# Antibody variants against a Photorhabdus stress-response A/B barrel protein

The starting design was an antibody Fv that sat against a largely helical surface of a stress-response A/B barrel domain-containing protein from Photorhabdus. All structures and outcomes described here were predicted by modelling, and none was tested experimentally.

Target: MIRHILLLKFTPEIKEQQLMTIRDTAISMQYRINGISSVEWGGNVSSENKNKGFTHAITMTFDDHNAISSYLSHPVHDELKDLLIDSVDDIIVFDYEV

Starting design: VH: QVQLQESGPGLVKPSETLSLTCTVSGFSVTNDEQHWVRQAPGKGLEWLGVIDYDGSTVYNTPFTSRLTISVDTSKNQFSLKLSSVTAADTAVYYCARLVVFYFDHWGQGTLVTVSS VL: EIVLTQSPDFQSVTPKEKVTITCRASQSVLSHLHWYQQKPDQSPKLLIKHISELASGIPSRFSGSGSGTDFTLTINSLEAEDAATYYCQQAILGPVTFGQGTKLEIK

Predicted starting complex, target first:
Amino acid sequence: MIRHILLLKFTPEIKEQQLMTIRDTAISMQYRINGISSVEWGGNVSSENKNKGFTHAITMTFDDHNAISSYLSHPVHDELKDLLIDSVDDIIVFDYEV
Amino acid sequence: QVQLQESGPGLVKPSETLSLTCTVSGFSVTNDEQHWVRQAPGKGLEWLGVIDYDGSTVYNTPFTSRLTISVDTSKNQFSLKLSSVTAADTAVYYCARLVVFYFDHWGQGTLVTVSS
Amino acid sequence: EIVLTQSPDFQSVTPKEKVTITCRASQSVLSHLHWYQQKPDQSPKLLIKHISELASGIPSRFSGSGSGTDFTLTINSLEAEDAATYYCQQAILGPVTFGQGTKLEIK
């Protein structure tokens, strides 16, 4: 299994509605893409002050590398990118095998 | 420029099969989801079914026994067949592209009248 | 199946008025509620996606709001060309469904 993690640094201007649409689009990907076993959304709860301005995470678990390749070319991935393009200052992407 | 265009006979006799083709241009018929929606005169929009980019189909429950949606990738087309039609099947038929959650493009629609 | 119920079914309106149309879902559709405009003898046209995002080329007098199950389309200053039927739609779970439509006519 592959864990695909996005850490998100949002612009200061982000609205609550924009944030909810991003969350809901990410969560909805598990209904649209075969090979996704879970999608998680969360805000930072660490008190260590080491989040470096990244406040939210999307964590996806894929069955294998083929499922990730399908996701990266899927229209829902493009929809998520379109939602993020004006809302984020930076993104960290980190993938690892489980 | 994305376009969808319905074609087929405008008149179908009761008990026969309604057959329509949607020709797409500006994108591949294998991208996104290709849907059929109809609208009886003076009525609302009724979803009929979809063919997904992997060729799988889902039909709205009232139509599962009568509806077939298929794709011809070599012609960049997808098609609808509705068997055993009655006057209740008289409607404007639209083909439309669903981009994950919403329809971004619609055909212009074609009226099919079921009459003897 | 998710049922979308619009209100009102019909409204006669005066230019420059603020118009409000509601859509209620039988269960949560998250942020995935979309609006279409259909003028007489035309195909539906995407108006608003994801509750509040205007589609390309749509005038700013149109706006959308809501969450979960309760959604609103607003036309802040109605123009004559806005006479049309409006539909809400979802495609998150089960079959695609539309609201029954709301027809706006100009007085």

Residues were numbered sequentially along each chain, not by an antibody scheme. Light L30, S31 and H32 gathered around target D24, light H50 touched target T21 and E79, and light I92 and L93 lay against target Y31. Target R32 formed a salt bridge with heavy E33 and hydrogen bonds with the backbones of light A91 and heavy V100. Heavy Y53 met target H74, and heavy F101 rested on target S28.

1. Heavy F101→L was computed to be strongly unfavorable relative to the start, which remained the working design. The CDR-H3 phenylalanine had covered target S28, and with the smaller, nonaromatic leucine the antibody could not be placed reliably. The ring appeared to matter in this setting.

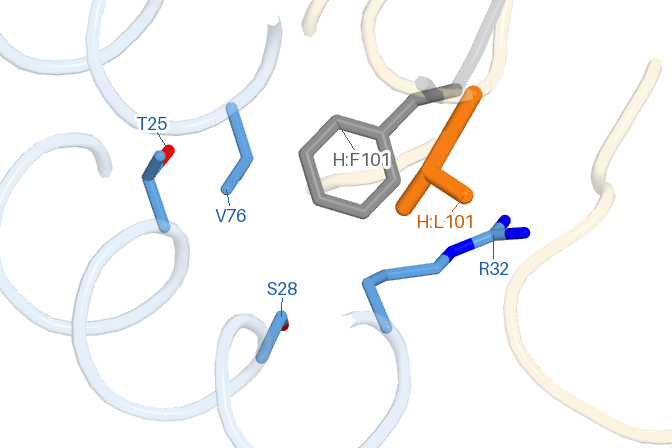
Heavy F101→L laid onto the earlier pose, with the old side chain gray, the new one orange, and target T25, S28, R32 and V76 blue. These views use one predicted model apiece and draw its polar contacts as dashes; some don't hold up in repeat predictions, and the text doesn't count them.

2. Heavy Y53→H with light H32→F was computed to be highly unfavorable. The tyrosine had hydrogen-bonded to target H74, and the CDR-L1 histidine to target S28 and the backbone of target D24. Phenylalanine kept a ring but lacked the nitrogens needed for such bonds. No dependable binding arrangement emerged, and the pair was dropped.

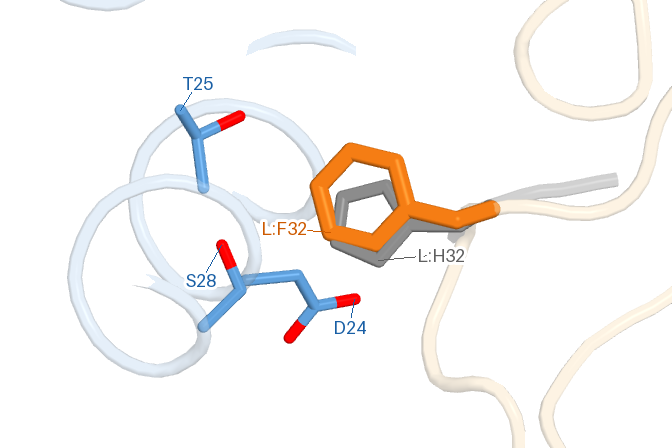
Light H32→F beside target D24, T25 and S28.

3. Heavy Y53→H alone was computed to be about neutral and was not retained. This CDR-H2 position exchanged its hydrogen bond and packing with target H74 for contact with target P75. That tolerance pointed to light H32→F as the likelier cause of the loss in design 2.

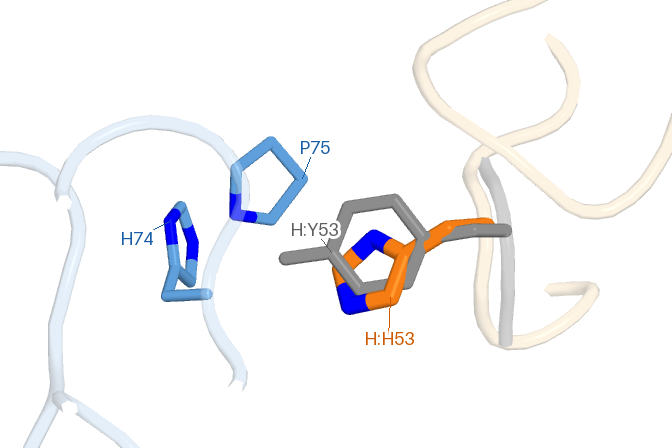
Heavy Y53→H near target H74 and P75, with the old binder laid onto the new pose.

4. Combining heavy Y53→H with light L30→K was computed to be very unfavorable. The CDR-L1 leucine had lain against target D24, and although lysine offered an opposite charge to that aspartate, the model found no convincing complex. Since the heavy mutation was tolerated alone, loss of the leucine's nonpolar packing was a plausible cause.

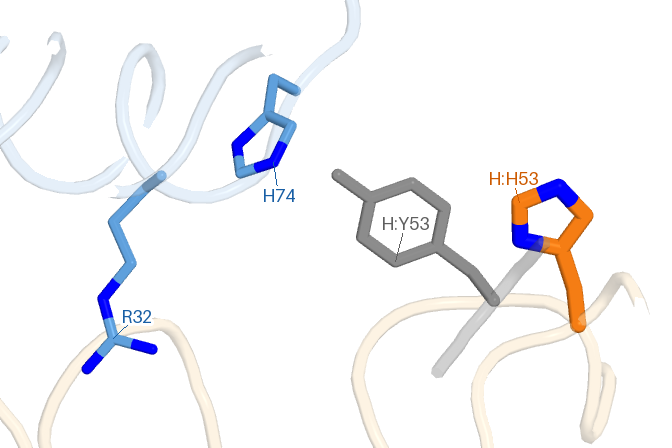
Heavy Y53→H laid onto the earlier pose, with target R32 and H74.

5. For heavy Y53→N with heavy V100→E, the computed effect was strongly unfavorable. The tyrosine had contacted target H74, and the CDR-H3 valine target P75 and V76, but the variant's placement was uncertain. Glutamate may have been repelled by nearby target E79, although the mutations were not separated.

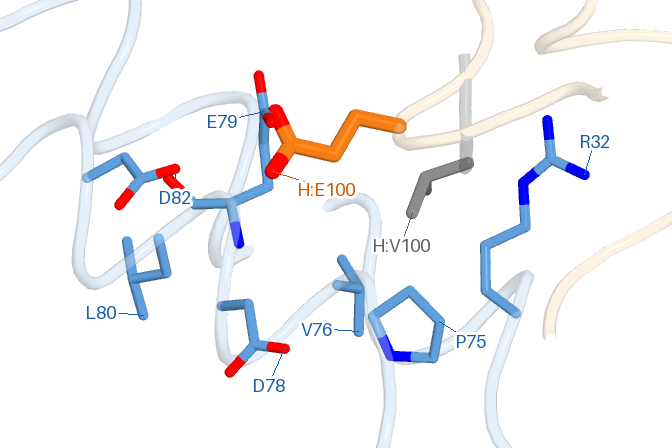
Heavy V100→E laid onto the earlier pose, among target residues including P75, V76, D78, E79 and D82.

6. Light H32→N with light A91→E was computed to be highly unfavorable. The histidine had fitted against target D24, T25 and S28, while the CDR-L3 alanine's backbone bonded to target R32. No reliable structure showed what replaced these contacts. Asparagine may have been too short, or glutamate too large despite a charge complementary to the arginine.

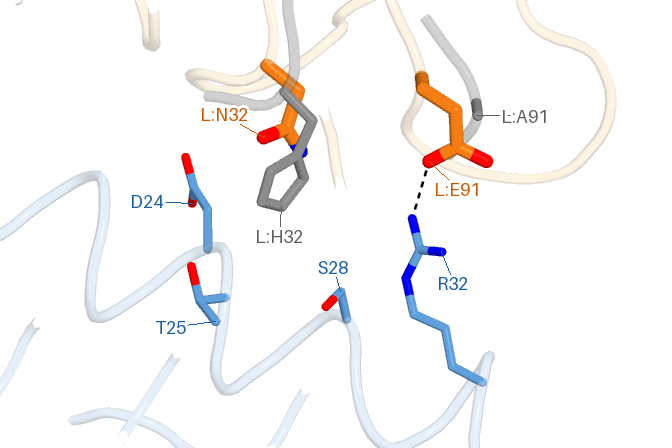
Light H32→N and A91→E with target D24, T25, S28 and R32.

7. Heavy N31→S with heavy V100→L was computed to be favorable, and both entered the working design. The CDR-H1 serine only grazed target P75, where asparagine had made no steady contact. At heavy position 100, packing shifted from target P75 and V76 to E79 and L83, and the backbone hydrogen bond moved from target R32 to E79. Leucine's longer reach plausibly helped, though neither mutation was isolated. The gain came even as light H50 lost its hydrogen bond to target E79 and acidic heavy D32 came close to that glutamate.

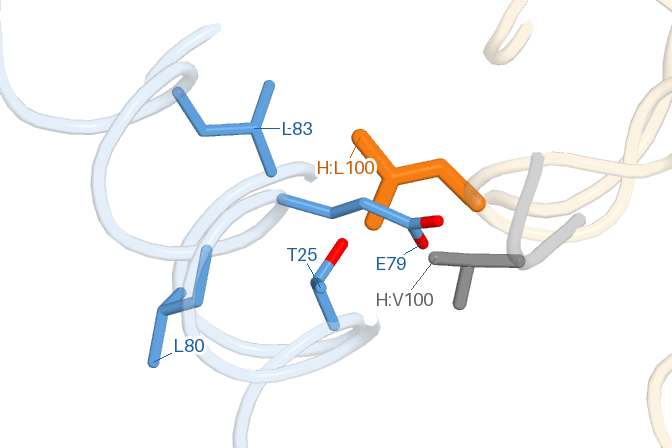
Heavy V100→L near target T25, E79, L80 and L83, with the old binder laid onto the new pose.

8. Against the updated working design, heavy L100→Y with light S31→R was computed to be strongly unfavorable. The leucine had fitted against target E79 and L83, and the serine had hydrogen-bonded to target D24. Either larger replacement could have crowded its site, but the complex was too uncertain to tell.

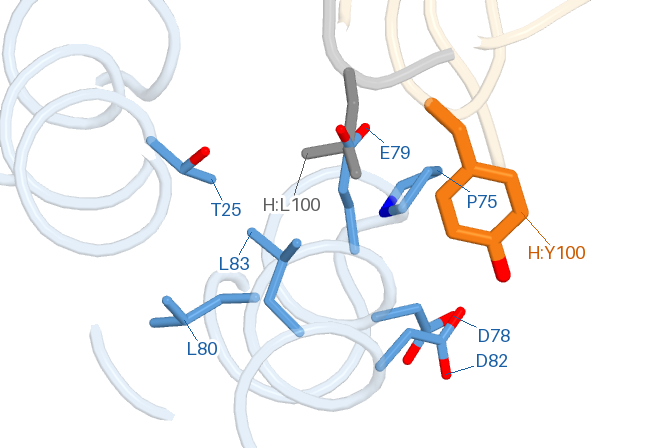
Heavy L100→Y among target residues including T25, E79 and L83.

9. Heavy F101→L with light G94→L was computed to be favorable, and both were carried forward. Heavy L101 only brushed target S28 and R32, against which phenylalanine had packed. In CDR-L3, however, light L94 now lay against target R32, whereas glycine had made no steady contact. This packing may have compensated for the ring whose removal was so costly in design 1, although the background had also changed since then.

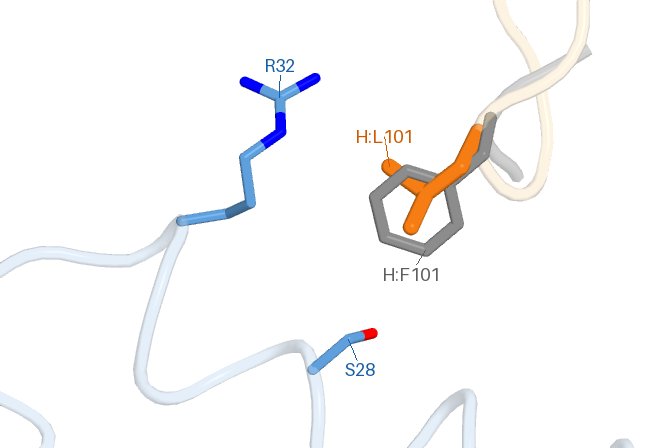
Heavy F101→L beside target S28 and R32.

10. The computed outcome of heavy L98→R with heavy V99→N was very unfavorable. In CDR-H3, the leucine had lightly touched target R32 and E79, and the valine had rested on target E79. The variant could not be positioned with confidence, suggesting that at least one of these sites preferred a compact nonpolar residue.

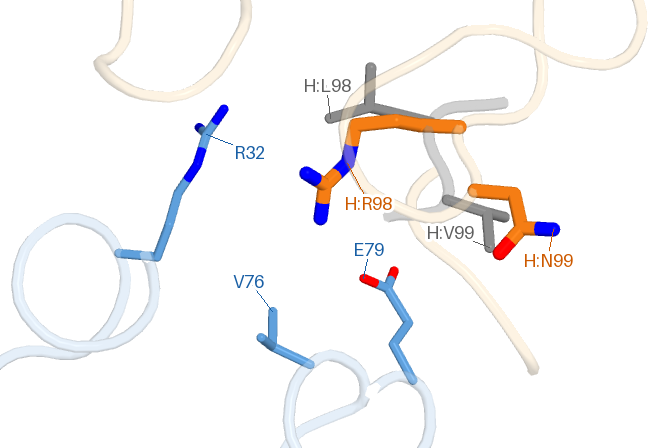
Heavy L98→R and V99→N with target R32, V76 and E79.

11. Heavy D32→E with light L93→P was computed to be highly unfavorable, and no credible arrangement was found. Glutamate preserved the negative charge that had sat near target E79. Proline removed the leucine that had contacted target Y31 and may also have distorted CDR-L3. Either mutation could have been responsible.

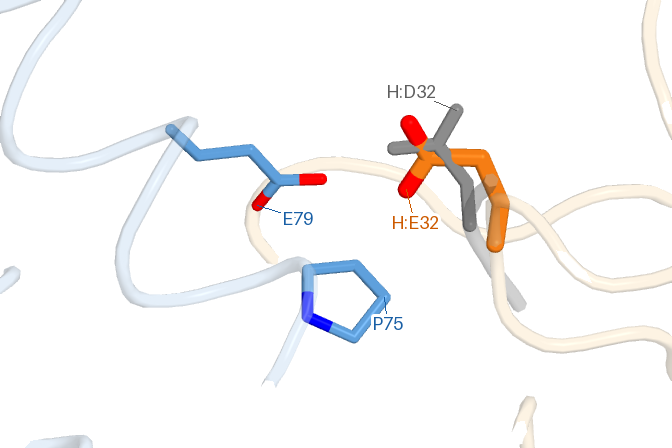
Heavy D32→E near target P75 and E79.

12. Together, heavy L100→K and light L30→K were computed to be strongly unfavorable. The heavy leucine had packed against target E79 and the light leucine against target D24 and I27, while the lysine variant's contacts could not be established. As in design 4, positive charge near an acidic residue did not appear to substitute for nonpolar packing.

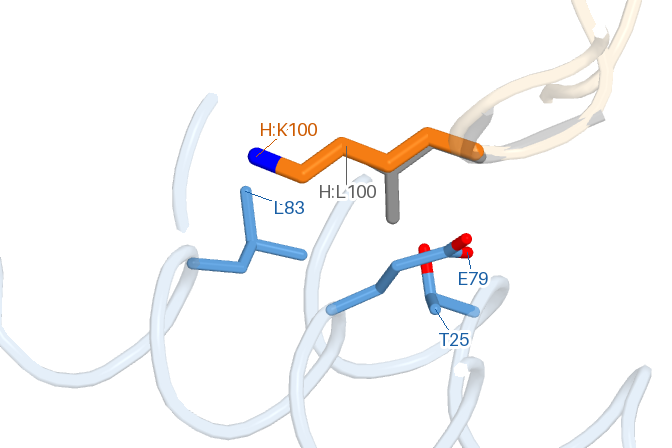
Heavy L100→K laid onto the earlier pose, with target T25, E79 and L83.

13. Light A91→T was computed to be unfavorable. The backbone hydrogen bond to target R32 survived, but neighboring light I92 lost its contact with target S28. The branched threonine may have nudged the loop out of its close fit.

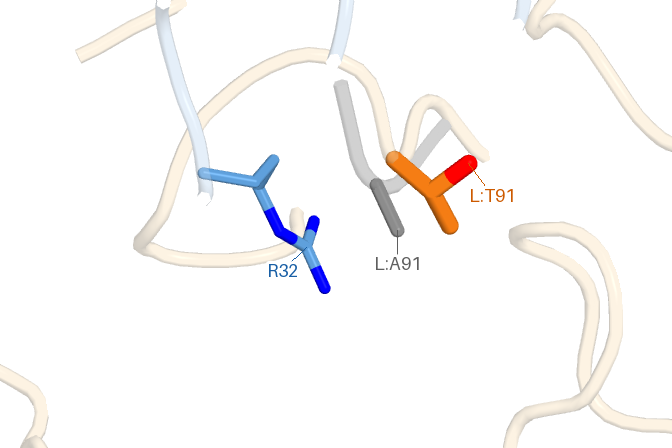
Light A91→T beside target R32.

14. Pairing heavy D52→L with light H32→F was computed to be very unfavorable. The CDR-H2 aspartate had made only marginal contact with target H74, whereas the histidine had hydrogen-bonded to target D24 and S28. As in design 2, the antibody's placement was unresolved, making loss of the histidine's bonds the more likely explanation.

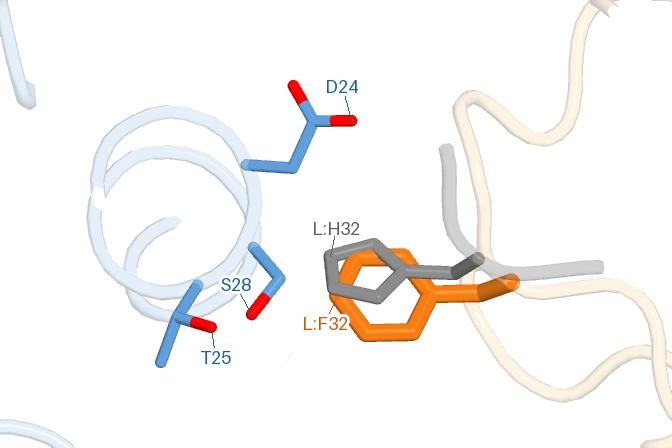
Light H32→F with target D24, T25 and S28.

15. Heavy L100→R with light H32→K was computed to be unfavorable. Arginine formed a salt bridge with target E79 in place of the backbone hydrogen bond, and heavy D32 no longer sat near that glutamate. Lysine hydrogen-bonded to target T25 rather than D24 and S28. Heavy V99 also lost its packing against target E79, and light H50 a backbone bond to target Q17. These losses apparently outweighed the improved charge pairing.

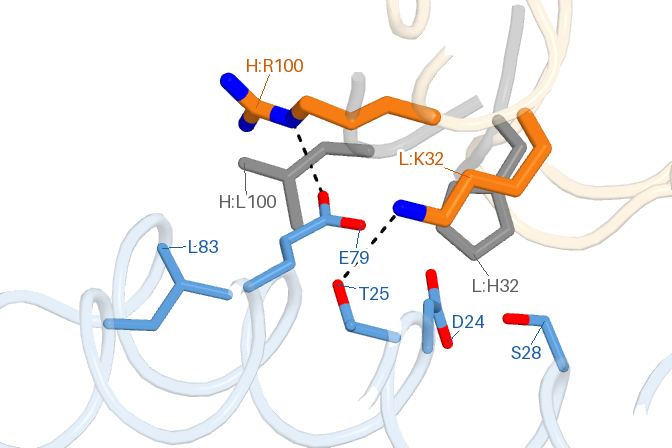
Light H32→K and heavy L100→R with target D24, T25, S28, E79 and L83.

16. Heavy D32→R was computed to be favorable and joined the working design. The CDR-H1 aspartate had placed a negative charge beside target E79, whereas arginine packed against that glutamate and formed a salt bridge with it. Turning repulsion into attraction, with the CDR-H3 side chains left intact, probably explained the gain.

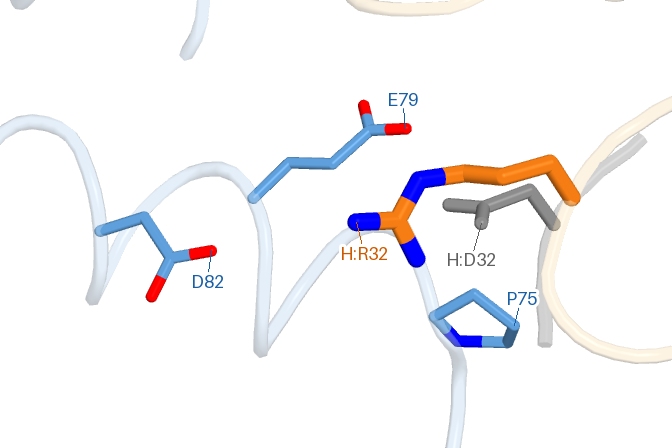
Heavy D32→R near target P75, E79 and D82.

17. The computed effect of light H50→N was roughly neutral, so histidine stayed. In CDR-L2, the histidine had rested on target T21, while asparagine contacted target Q17 through a backbone hydrogen bond. The ring's packing therefore seemed dispensable.

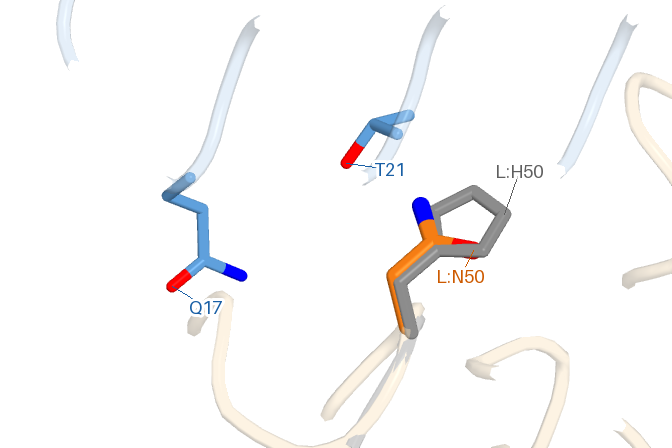
Light H50→N beside target Q17 and T21.

Design 16 was the best overall, carrying heavy N31→S, D32→R, V100→L and F101→L together with light G94→L. It was computed to be far more favorable than the start, and its interface was predicted with moderate confidence.

Final design: VH: QVQLQESGPGLVKPSETLSLTCTVSGFSVTSREQHWVRQAPGKGLEWLGVIDYDGSTVYNTPFTSRLTISVDTSKNQFSLKLSSVTAADTAVYYCARLVLLYFDHWGQGTLVTVSS VL: EIVLTQSPDFQSVTPKEKVTITCRASQSVLSHLHWYQQKPDQSPKLLIKHISELASGIPSRFSGSGSGTDFTLTINSLEAEDAATYYCQQAILLPVTFGQGTKLEIK

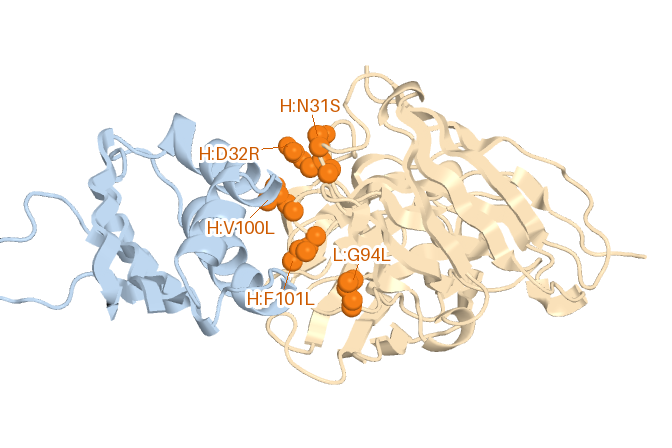
The whole final complex, with the target pale blue, the binder pale orange, and side chains that differ from the start as orange spheres.

The predictions favored a binder that surrounded target E79, R32 and D24 with both polar partners and nonpolar packing. At target E79, this meant arginine at heavy position 32 alongside aliphatic heavy V99 and L100. Target R32 was held by acidic heavy E33, the backbone of a small residue at light position 91, and light L94; leucine at heavy position 101 was favored only in a design that also had light L94. Around target D24 and S28, the preferred set was nonpolar light L30, small polar light S31 and hydrogen-bonding light H32, with light I92 and L93 covering target Y31. Heavy Y53 and light H50 each tolerated a polar substitute.

The predictions argued against negative charge beside target E79 and against enlarging light A91. On the less direct evidence of paired mutations, they also disfavored replacing light H32, putting lysine at light position 30, or putting charged or aromatic residues at heavy position 100. Added positive charge was favored where it replaced a repulsive contact, but not in designs where it displaced existing packing or hydrogen bonds.